# Side-chain swaps in a minibinder against a GrpB-like protein

The target was a GrpB-like predicted nucleotidyltransferase (UPF0157 family) from Nocardioides, possibly one domain of it.

Target sequence: MDHPVGLARGALELRPYSAEWPRSFERERSKLLANVPGILEVEHIGSTSVPGLDAKPIIDMQASLPSFDGWSAVVPLLVEHGYTYMAERVYDRRVFLPKGPEKLRTHYLSLIEVDTAESRLRLRFRDALRSDAALRREYRDLKWRLLREHAGDRPAYTAAKAAFVARVLGTNP

Starting binder: MSEDLKKALEVVKKVPEKEDAEVIKRAIREVRNGTSGVKLSEESRDILIVLLQLALDELYGESNF

Predicted structure:
Amino acid sequence: MDHPVGLARGALELRPYSAEWPRSFERERSKLLANVPGILEVEHIGSTSVPGLDAKPIIDMQASLPSFDGWSAVVPLLVEHGYTYMAERVYDRRVFLPKGPEKLRTHYLSLIEVDTAESRLRLRFRDALRSDAALRREYRDLKWRLLREHAGDRPAYTAAKAAFVARVLGTNP
Amino acid sequence: MSEDLKKALEVVKKVPEKEDAEVIKRAIREVRNGTSGVKLSEESRDILIVLLQLALDELYGESNF
């Protein structure tokens, strides 16, 4: 039985890895490439792109543009396909758009310019976790700890997450 | 180190609040523009920018990285 894709905005749930996640990604990638001129490529990123990694059942993606300056022409087409435009999520040459209503977010899309360091670093993180089971388990355990800590419990859990990501990306003993 | 970057780094150590969004956005701009008051290699700068972007996504409640 495949886990469904989708979770309410702000909900904190982790699900076991599901083979439906890469299938949902591939379906959405094909749809975007066929229907949204200006998108060069769509890549699966984040936790749902790592086999065996528990995650929220929301598919993270990055879509590349030939130039970021053209981003505003792409957005109306994304809105037609169920994405939400939020002006506050346009900054620093990146646009973030969730797909689906707030009660059922299914995909997170970042529009970025092709061949940027930030795009490559997100893929580097994905690839590191894909290839190293110990890192993957460490990240899973961290995410479960963050899930157990509510806003009223104020340990510096975010610092541990940032340190983990920095270590994986920097990998320079 | 600029006040914006100092505050942004403190935000990554706690549960983010809504007012932290503008602090993080300013810090990202400063790191990218070279005005953060910290000397960074290009790789370290790029990693820091990604870390700050991820913190902002967490603040908005929509992150699955």

The target's site combined a charged loop (Glu88 to Arg94), a strand surface (Asp60, Phe96, Tyr108) and helices bearing Glu118, Leu121, Phe125 and Thr158 to Leu169. The 65-residue binder met it with three helices and a C-terminal tail. All structures and binding outcomes here were computed, and none was measured.

## Step 1

Following Arg32Gly/Ile47Leu/Asn64Tyr, the target was predicted to be bound worse than by the starting design. Gly32 in helix 2 gave up salt bridges to target Asp92 and Glu118, and Leu47 in helix 3 lost target Leu121. In the tail, Tyr64 traded hydrogen bonds with the target backbone for contacts around target Asp60 and Arg122. Any of these could have been costly.

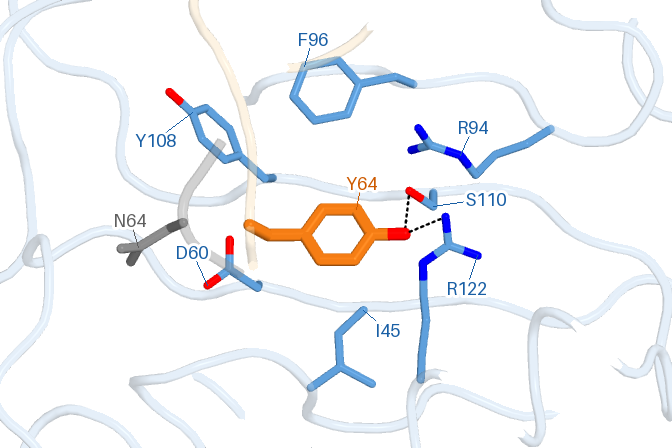
Asn64Tyr near target Asp60 and Arg122, with the old side chain gray, the new one orange and target residues blue. Throughout, dashed lines are the polar contacts of just the one model drawn; the text follows the consensus of the predictions, so the two can differ.

## Step 2

When Glu62Gln was modeled, the complex was about as stable as before. This tail residue replaced salt bridges to target Arg9 and Arg105 with hydrogen bonds and still lay against target Phe96 and Tyr108. Its charge appeared dispensable.

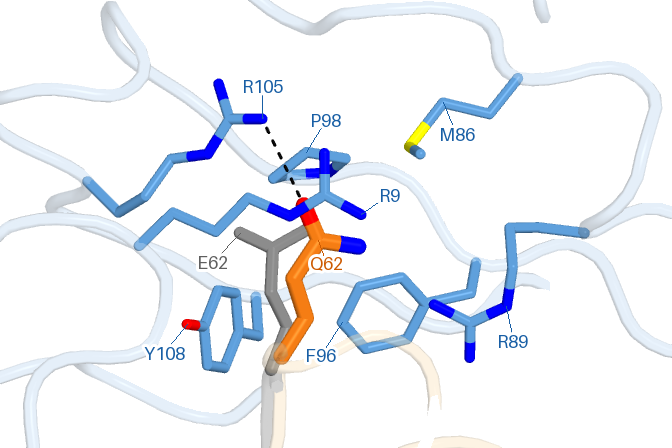
Glu62Gln with target Arg9, Phe96, Arg105 and Tyr108.

## Step 3

The predicted effect of Lys13Tyr/Asp46His/Glu62Ser on binding was favorable, and this became the running best. In helix 1, Lys13 had only grazed target Pro155, whereas Tyr13 rested on target Ala159. In helix 3, Asp46 had sat near the like-charged target Glu118, to which His46 hydrogen-bonded. Ser62 gave up the salt bridges and bonded to target Arg89. Relief of repulsion plausibly helped, but no swap was isolated.

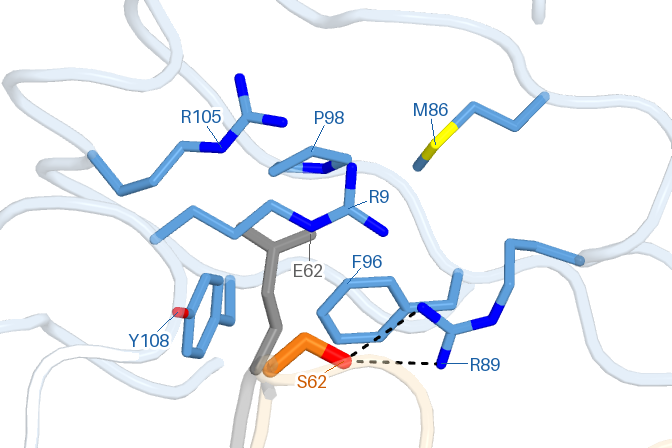
Glu62Ser with target Arg9, Arg89, Phe96 and Tyr108.

## Step 4

Arg32Ile/Ser62His/Phe65Trp was predicted to leave the binder holding the target far less tightly. Ile32 still touched target Asp92 but could form no salt bridges, while His62 added a hydrogen bond to target Arg9. The terminal Trp65 stayed against target Phe125 and Val165, but its backbone bonds moved from target Ser47 to Tyr139 and Lys161. Lost charge pairing or a displaced tail may have been responsible.

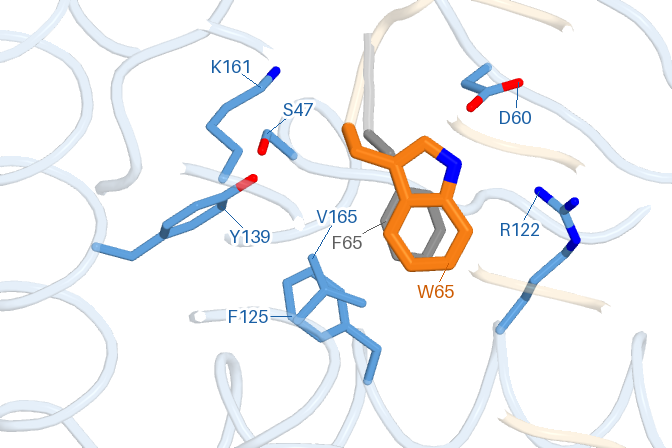
Phe65Trp with target Ser47, Phe125, Tyr139, Lys161 and Val165.

## Step 5

Introducing Ile28Phe/Ile49His/Val50His gave much looser predicted binding. Phe28 in helix 2 kept target Tyr91 and Asp92. In helix 3, His49 added a hydrogen bond to target Asp92, and His50 put a larger, polar ring against target Leu121, Arg122 and Leu169. That partly greasy surface may have suited valine better.

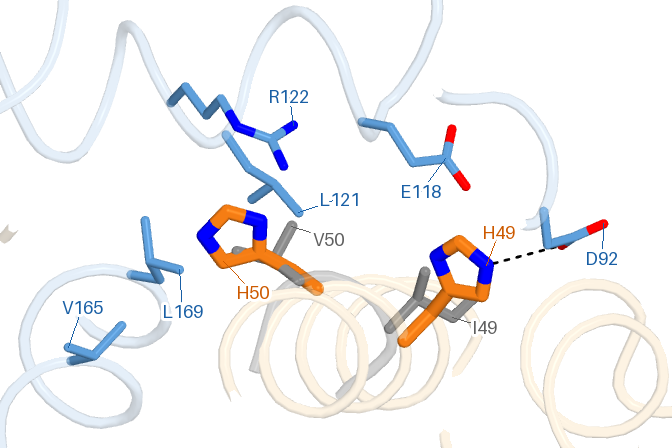
Val50His and Ile49His with target Asp92, Glu118, Leu121 and Leu169.

## Step 6

Following Ile49Phe, the target was expected to be bound far worse than by the running best. Both side chains lay against target Glu118, so the local contacts did not explain the drop. Farther off, binder Glu58 lost its salt bridge to target Lys161, and the ring may have shifted how helix 3 sat.

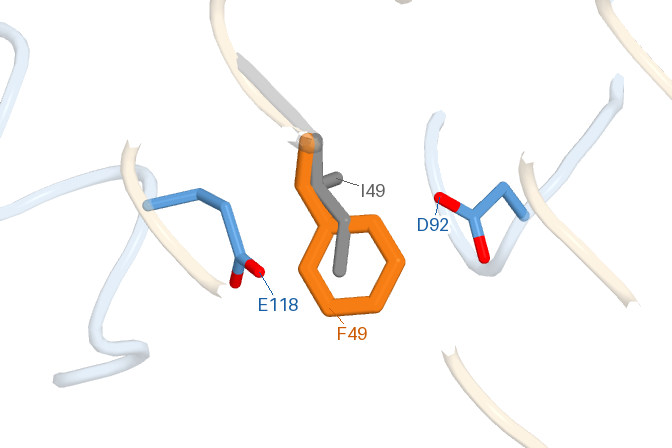
Ile49Phe with target Asp92 and Glu118.

## Step 7

When Phe65Met was modeled, stability was essentially unaffected. Methionine lost target Gly46 and Arg122 but still covered target Phe125 and Val165, with its backbone bonded to target Ser47. A flexible hydrophobic side chain apparently sufficed. Binder Glu58 again lost target Lys161, so that loss alone was unlikely to explain step 6.

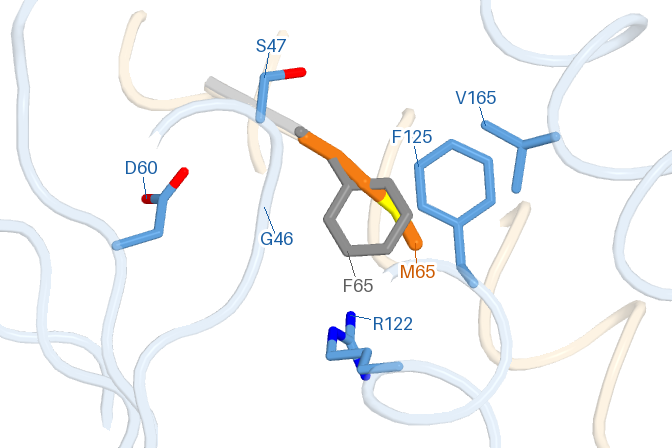
Phe65Met with target Ser47, Phe125 and Val165.

## Step 8

The computed effect of Leu51Val/Tyr60Arg/Asn64Tyr on binding was detrimental. In helix 3, the shorter Val51 exchanged target Val165 for Ala162, and Arg60 brought a positive charge beside target Arg89. Tyr64 again gave up bonds to the backbone of target Lys56 and Ile58. Repulsion and poorer packing were both plausible causes.

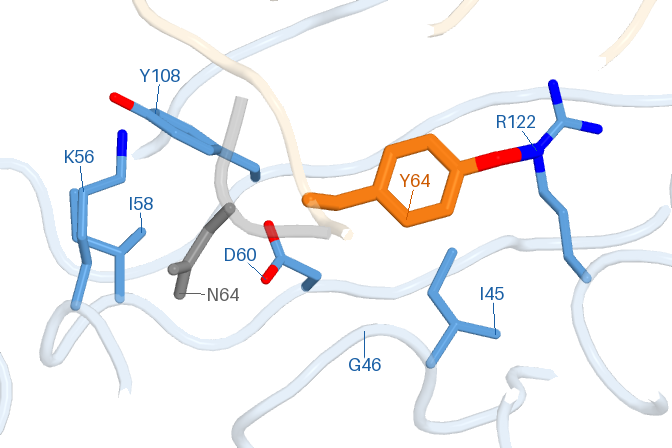
Asn64Tyr with target Lys56, Ile58, Asp60 and Arg122.

## Step 9

Tyr13Val/Ile49Arg/Asn64Phe left the binder with a much weaker predicted hold on the target. Val13 kept target Ala159. Arg49 formed salt bridges with target Asp92 and Glu118, but binder Arg32 lost its own to Glu118, suggesting that the arginines competed. Phe64 lay against target Phe96 and Tyr108, with no side-chain group able to replace asparagine's hydrogen bonds.

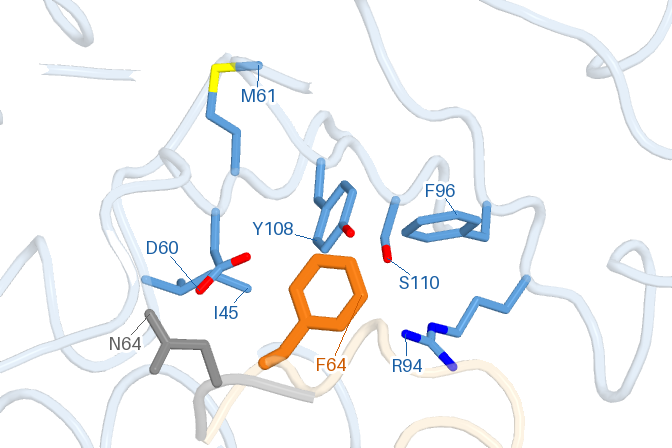
Asn64Phe with target Asp60, Phe96 and Tyr108, the old binder laid onto the new pose.

## Step 10

With Tyr13Trp/Ile47Phe/Gln53Glu introduced, the model showed looser binding. Trp13 stayed on target Ala159, while Phe47 left target Leu121 for Ala166, keeping Leu169. Glu53 in helix 3 formed salt bridges with target Arg94 and Arg122. Those did not rescue the design, perhaps because the larger rings fitted poorly.

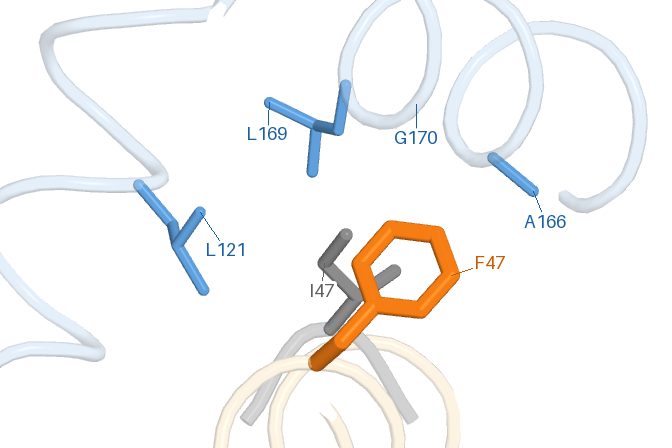
Ile47Phe with target Leu121, Ala166 and Leu169.

## Step 11

Following Leu56Phe/Tyr60Thr/Ser62Arg, the target was predicted to be bound worse than by the running best. Phe56 in helix 3 kept target Tyr91, but the smaller Thr60 lost target Glu88. Arg62 replaced a hydrogen bond to target Arg89 with a like-charge approach, which seemed ill suited to this arginine-rich patch.

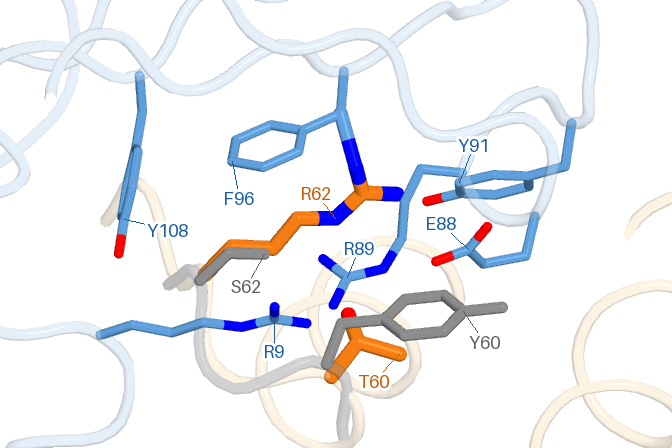
Ser62Arg and Tyr60Thr with target Arg9, Glu88 and Arg89.

## Step 12

When Asp57Asn was modeled, the complex held about steady. This helix 3 residue traded salt bridges with target Arg89 and Arg94 for a hydrogen bond to Arg89. A neutral polar partner seemed enough, though new contacts from binder Met1 and Leu9 may have compensated.

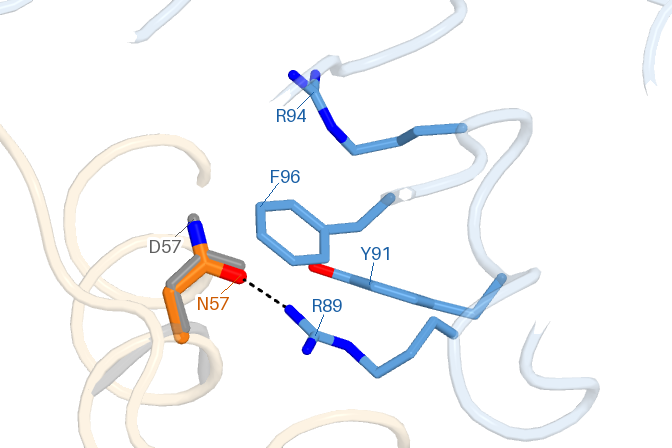
Asp57Asn with target Arg89 and Arg94.

## Step 13

The effect of Lys25Arg/Ile28Thr/Phe65Ala on predicted binding was unfavorable. Arg25 in helix 2 preserved lysine's contacts with target Glu88 and Tyr91, but Thr28 no longer held target Tyr91 or Asp92. Ala65 kept backbone bonding to target Ser47 while leaving target Phe125 and Val165 uncovered. Lost hydrophobic packing was the likeliest reason.

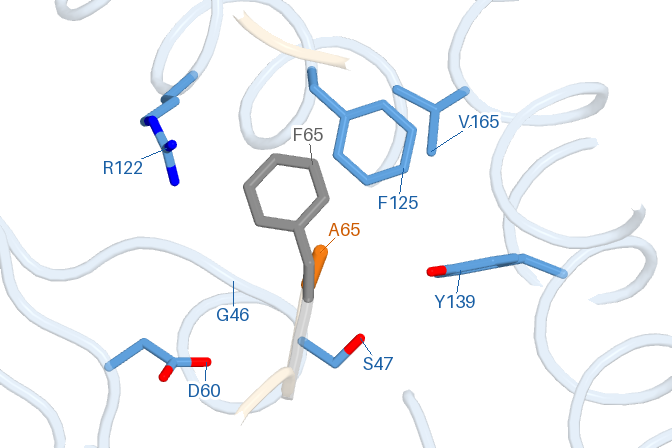
Phe65Ala with target Ser47, Phe125 and Val165.

## Step 14

Ile28His was predicted to leave the binder attached less tightly. Histidine kept both of isoleucine's partners, target Tyr91 and Asp92, and added a hydrogen bond to Asp92, while binder Arg32 stopped packing against that aspartate. The new bond apparently did not make up for replacing an aliphatic side chain.

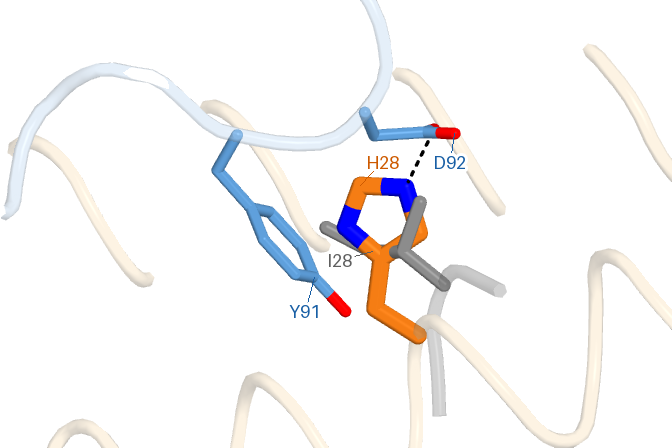
Ile28His with target Tyr91 and Asp92.

## Step 15

Introducing Gln53Glu gave steady predicted binding. The hydrogen bond to target Arg122 became a salt bridge, but the new charge also lay near target Asp92, so attraction and repulsion may have cancelled. This pointed to the aromatic swaps as the likelier trouble in step 10.

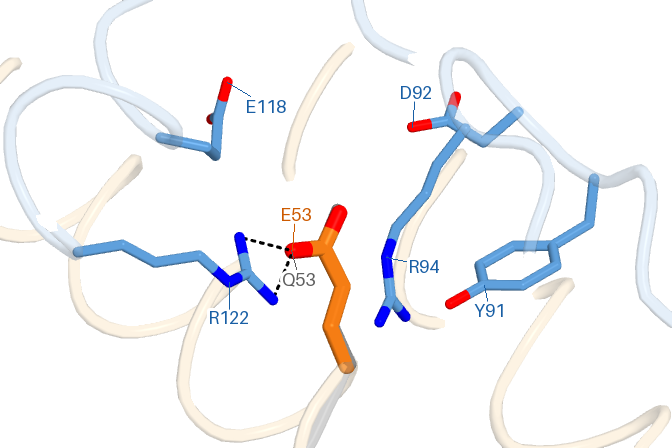
Gln53Glu with target Asp92 and Arg122.

## Step 16

Following Arg32Leu/Glu43Asp/Leu56Tyr, the target was expected to be bound less well than by the running best. Leu32 hardly reached target Asp92 and lost both salt bridges, whereas Asp43 in helix 3 kept the bridge to target Arg124. Tyr56 stayed on target Tyr91 and bonded to the backbone of target Glu88, which binder Lys25 released. Removing Arg32 was again a suspect.

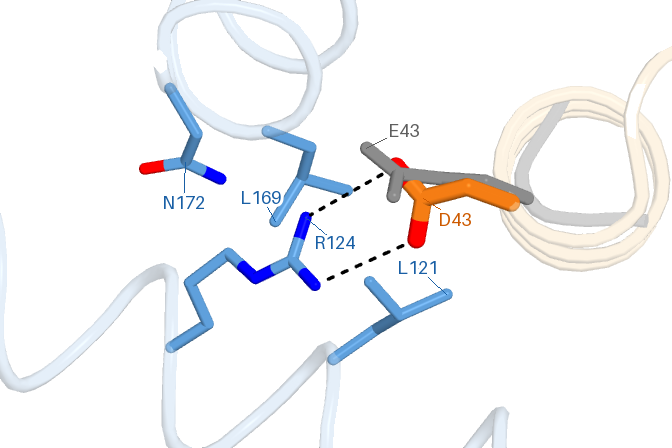
Glu43Asp with target Leu121 and Arg124.

## Step 17

When Asn64Gln was modeled, stability barely changed. The longer amide left the backbone of target Lys56 and Ile58 for that of target Met61 and Tyr108, also bonding to target Arg94 and Ser110. One hydrogen-bond network seemingly substituted for another.

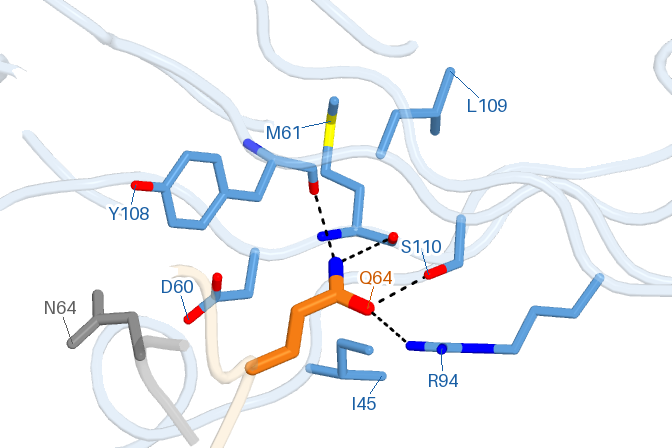
Asn64Gln with target Met61, Arg94, Tyr108 and Ser110.

## Step 18

The computed effect of Pro16Ala on binding was favorable, making it the running best. Pro16 in helix 1 had made no lasting contact, whereas Ala16 rested on target Thr158, which binder Val12 released. Binder Met1 reached target Arg167, and binder Leu9 reached target Ala162 and Ala163, although both had done so in step 12 without a net gain. Alanine restores the backbone NH that proline lacks, which may have helped the helix settle.

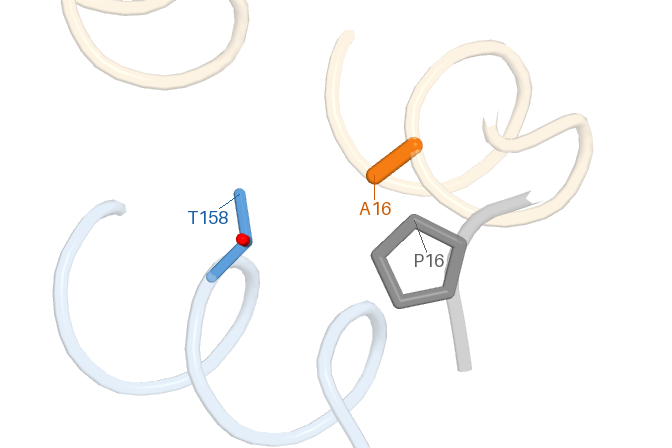
Pro16Ala with target Thr158, the old binder laid onto the new pose.

## The final design

The best design overall carried Lys13Tyr/Pro16Ala/Asp46His/Glu62Ser. It was predicted to bind far better than the start, with a confidently modeled interface.

Final binder: MSEDLKKALEVVYKVAEKEDAEVIKRAIREVRNGTSGVKLSEESRHILIVLLQLALDELYGSSNF

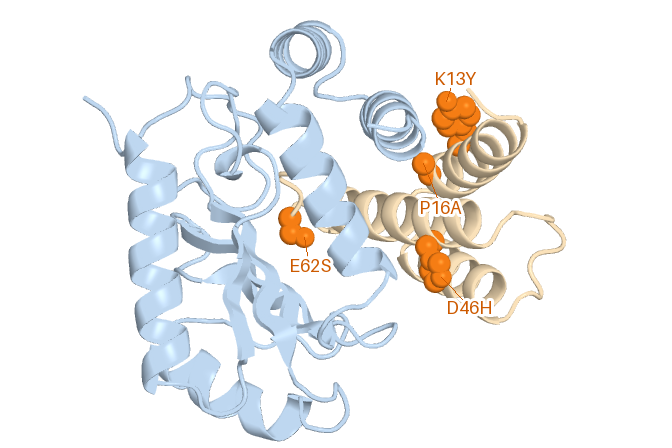
The final complex, with the target pale blue, the binder pale orange and side chains that differ from the start as orange spheres.

## What this target wants

The predictions favored aliphatic side chains along helix 3, with binder Ile47, Val50 and Leu51 covering target Leu121, Val165, Ala166 and Leu169. Single swaps supported keeping isoleucine at binder positions 49, against target Glu118, and 28, against target Tyr91. In helix 1, they favored alanine over proline at 16, facing target Thr158.

Binder Arg32 paired with target Asp92 and Glu118, and every design lacking it fared worse, though always with other swaps present. Binder Tyr13, His46 and Ser62 were favored as a set. Positions 53, 57 and 62 accepted either an acid or an amide. In the tail, the models favored an amide at 64 and phenylalanine or methionine at 65, over target Phe125 and Val165.

The clearest things to avoid were phenylalanine at 49 and histidine at 28. Combined swaps also cast doubt on aromatic rings at 47, 50 and 64, tryptophan or alanine at 65, and arginine beside target Arg89.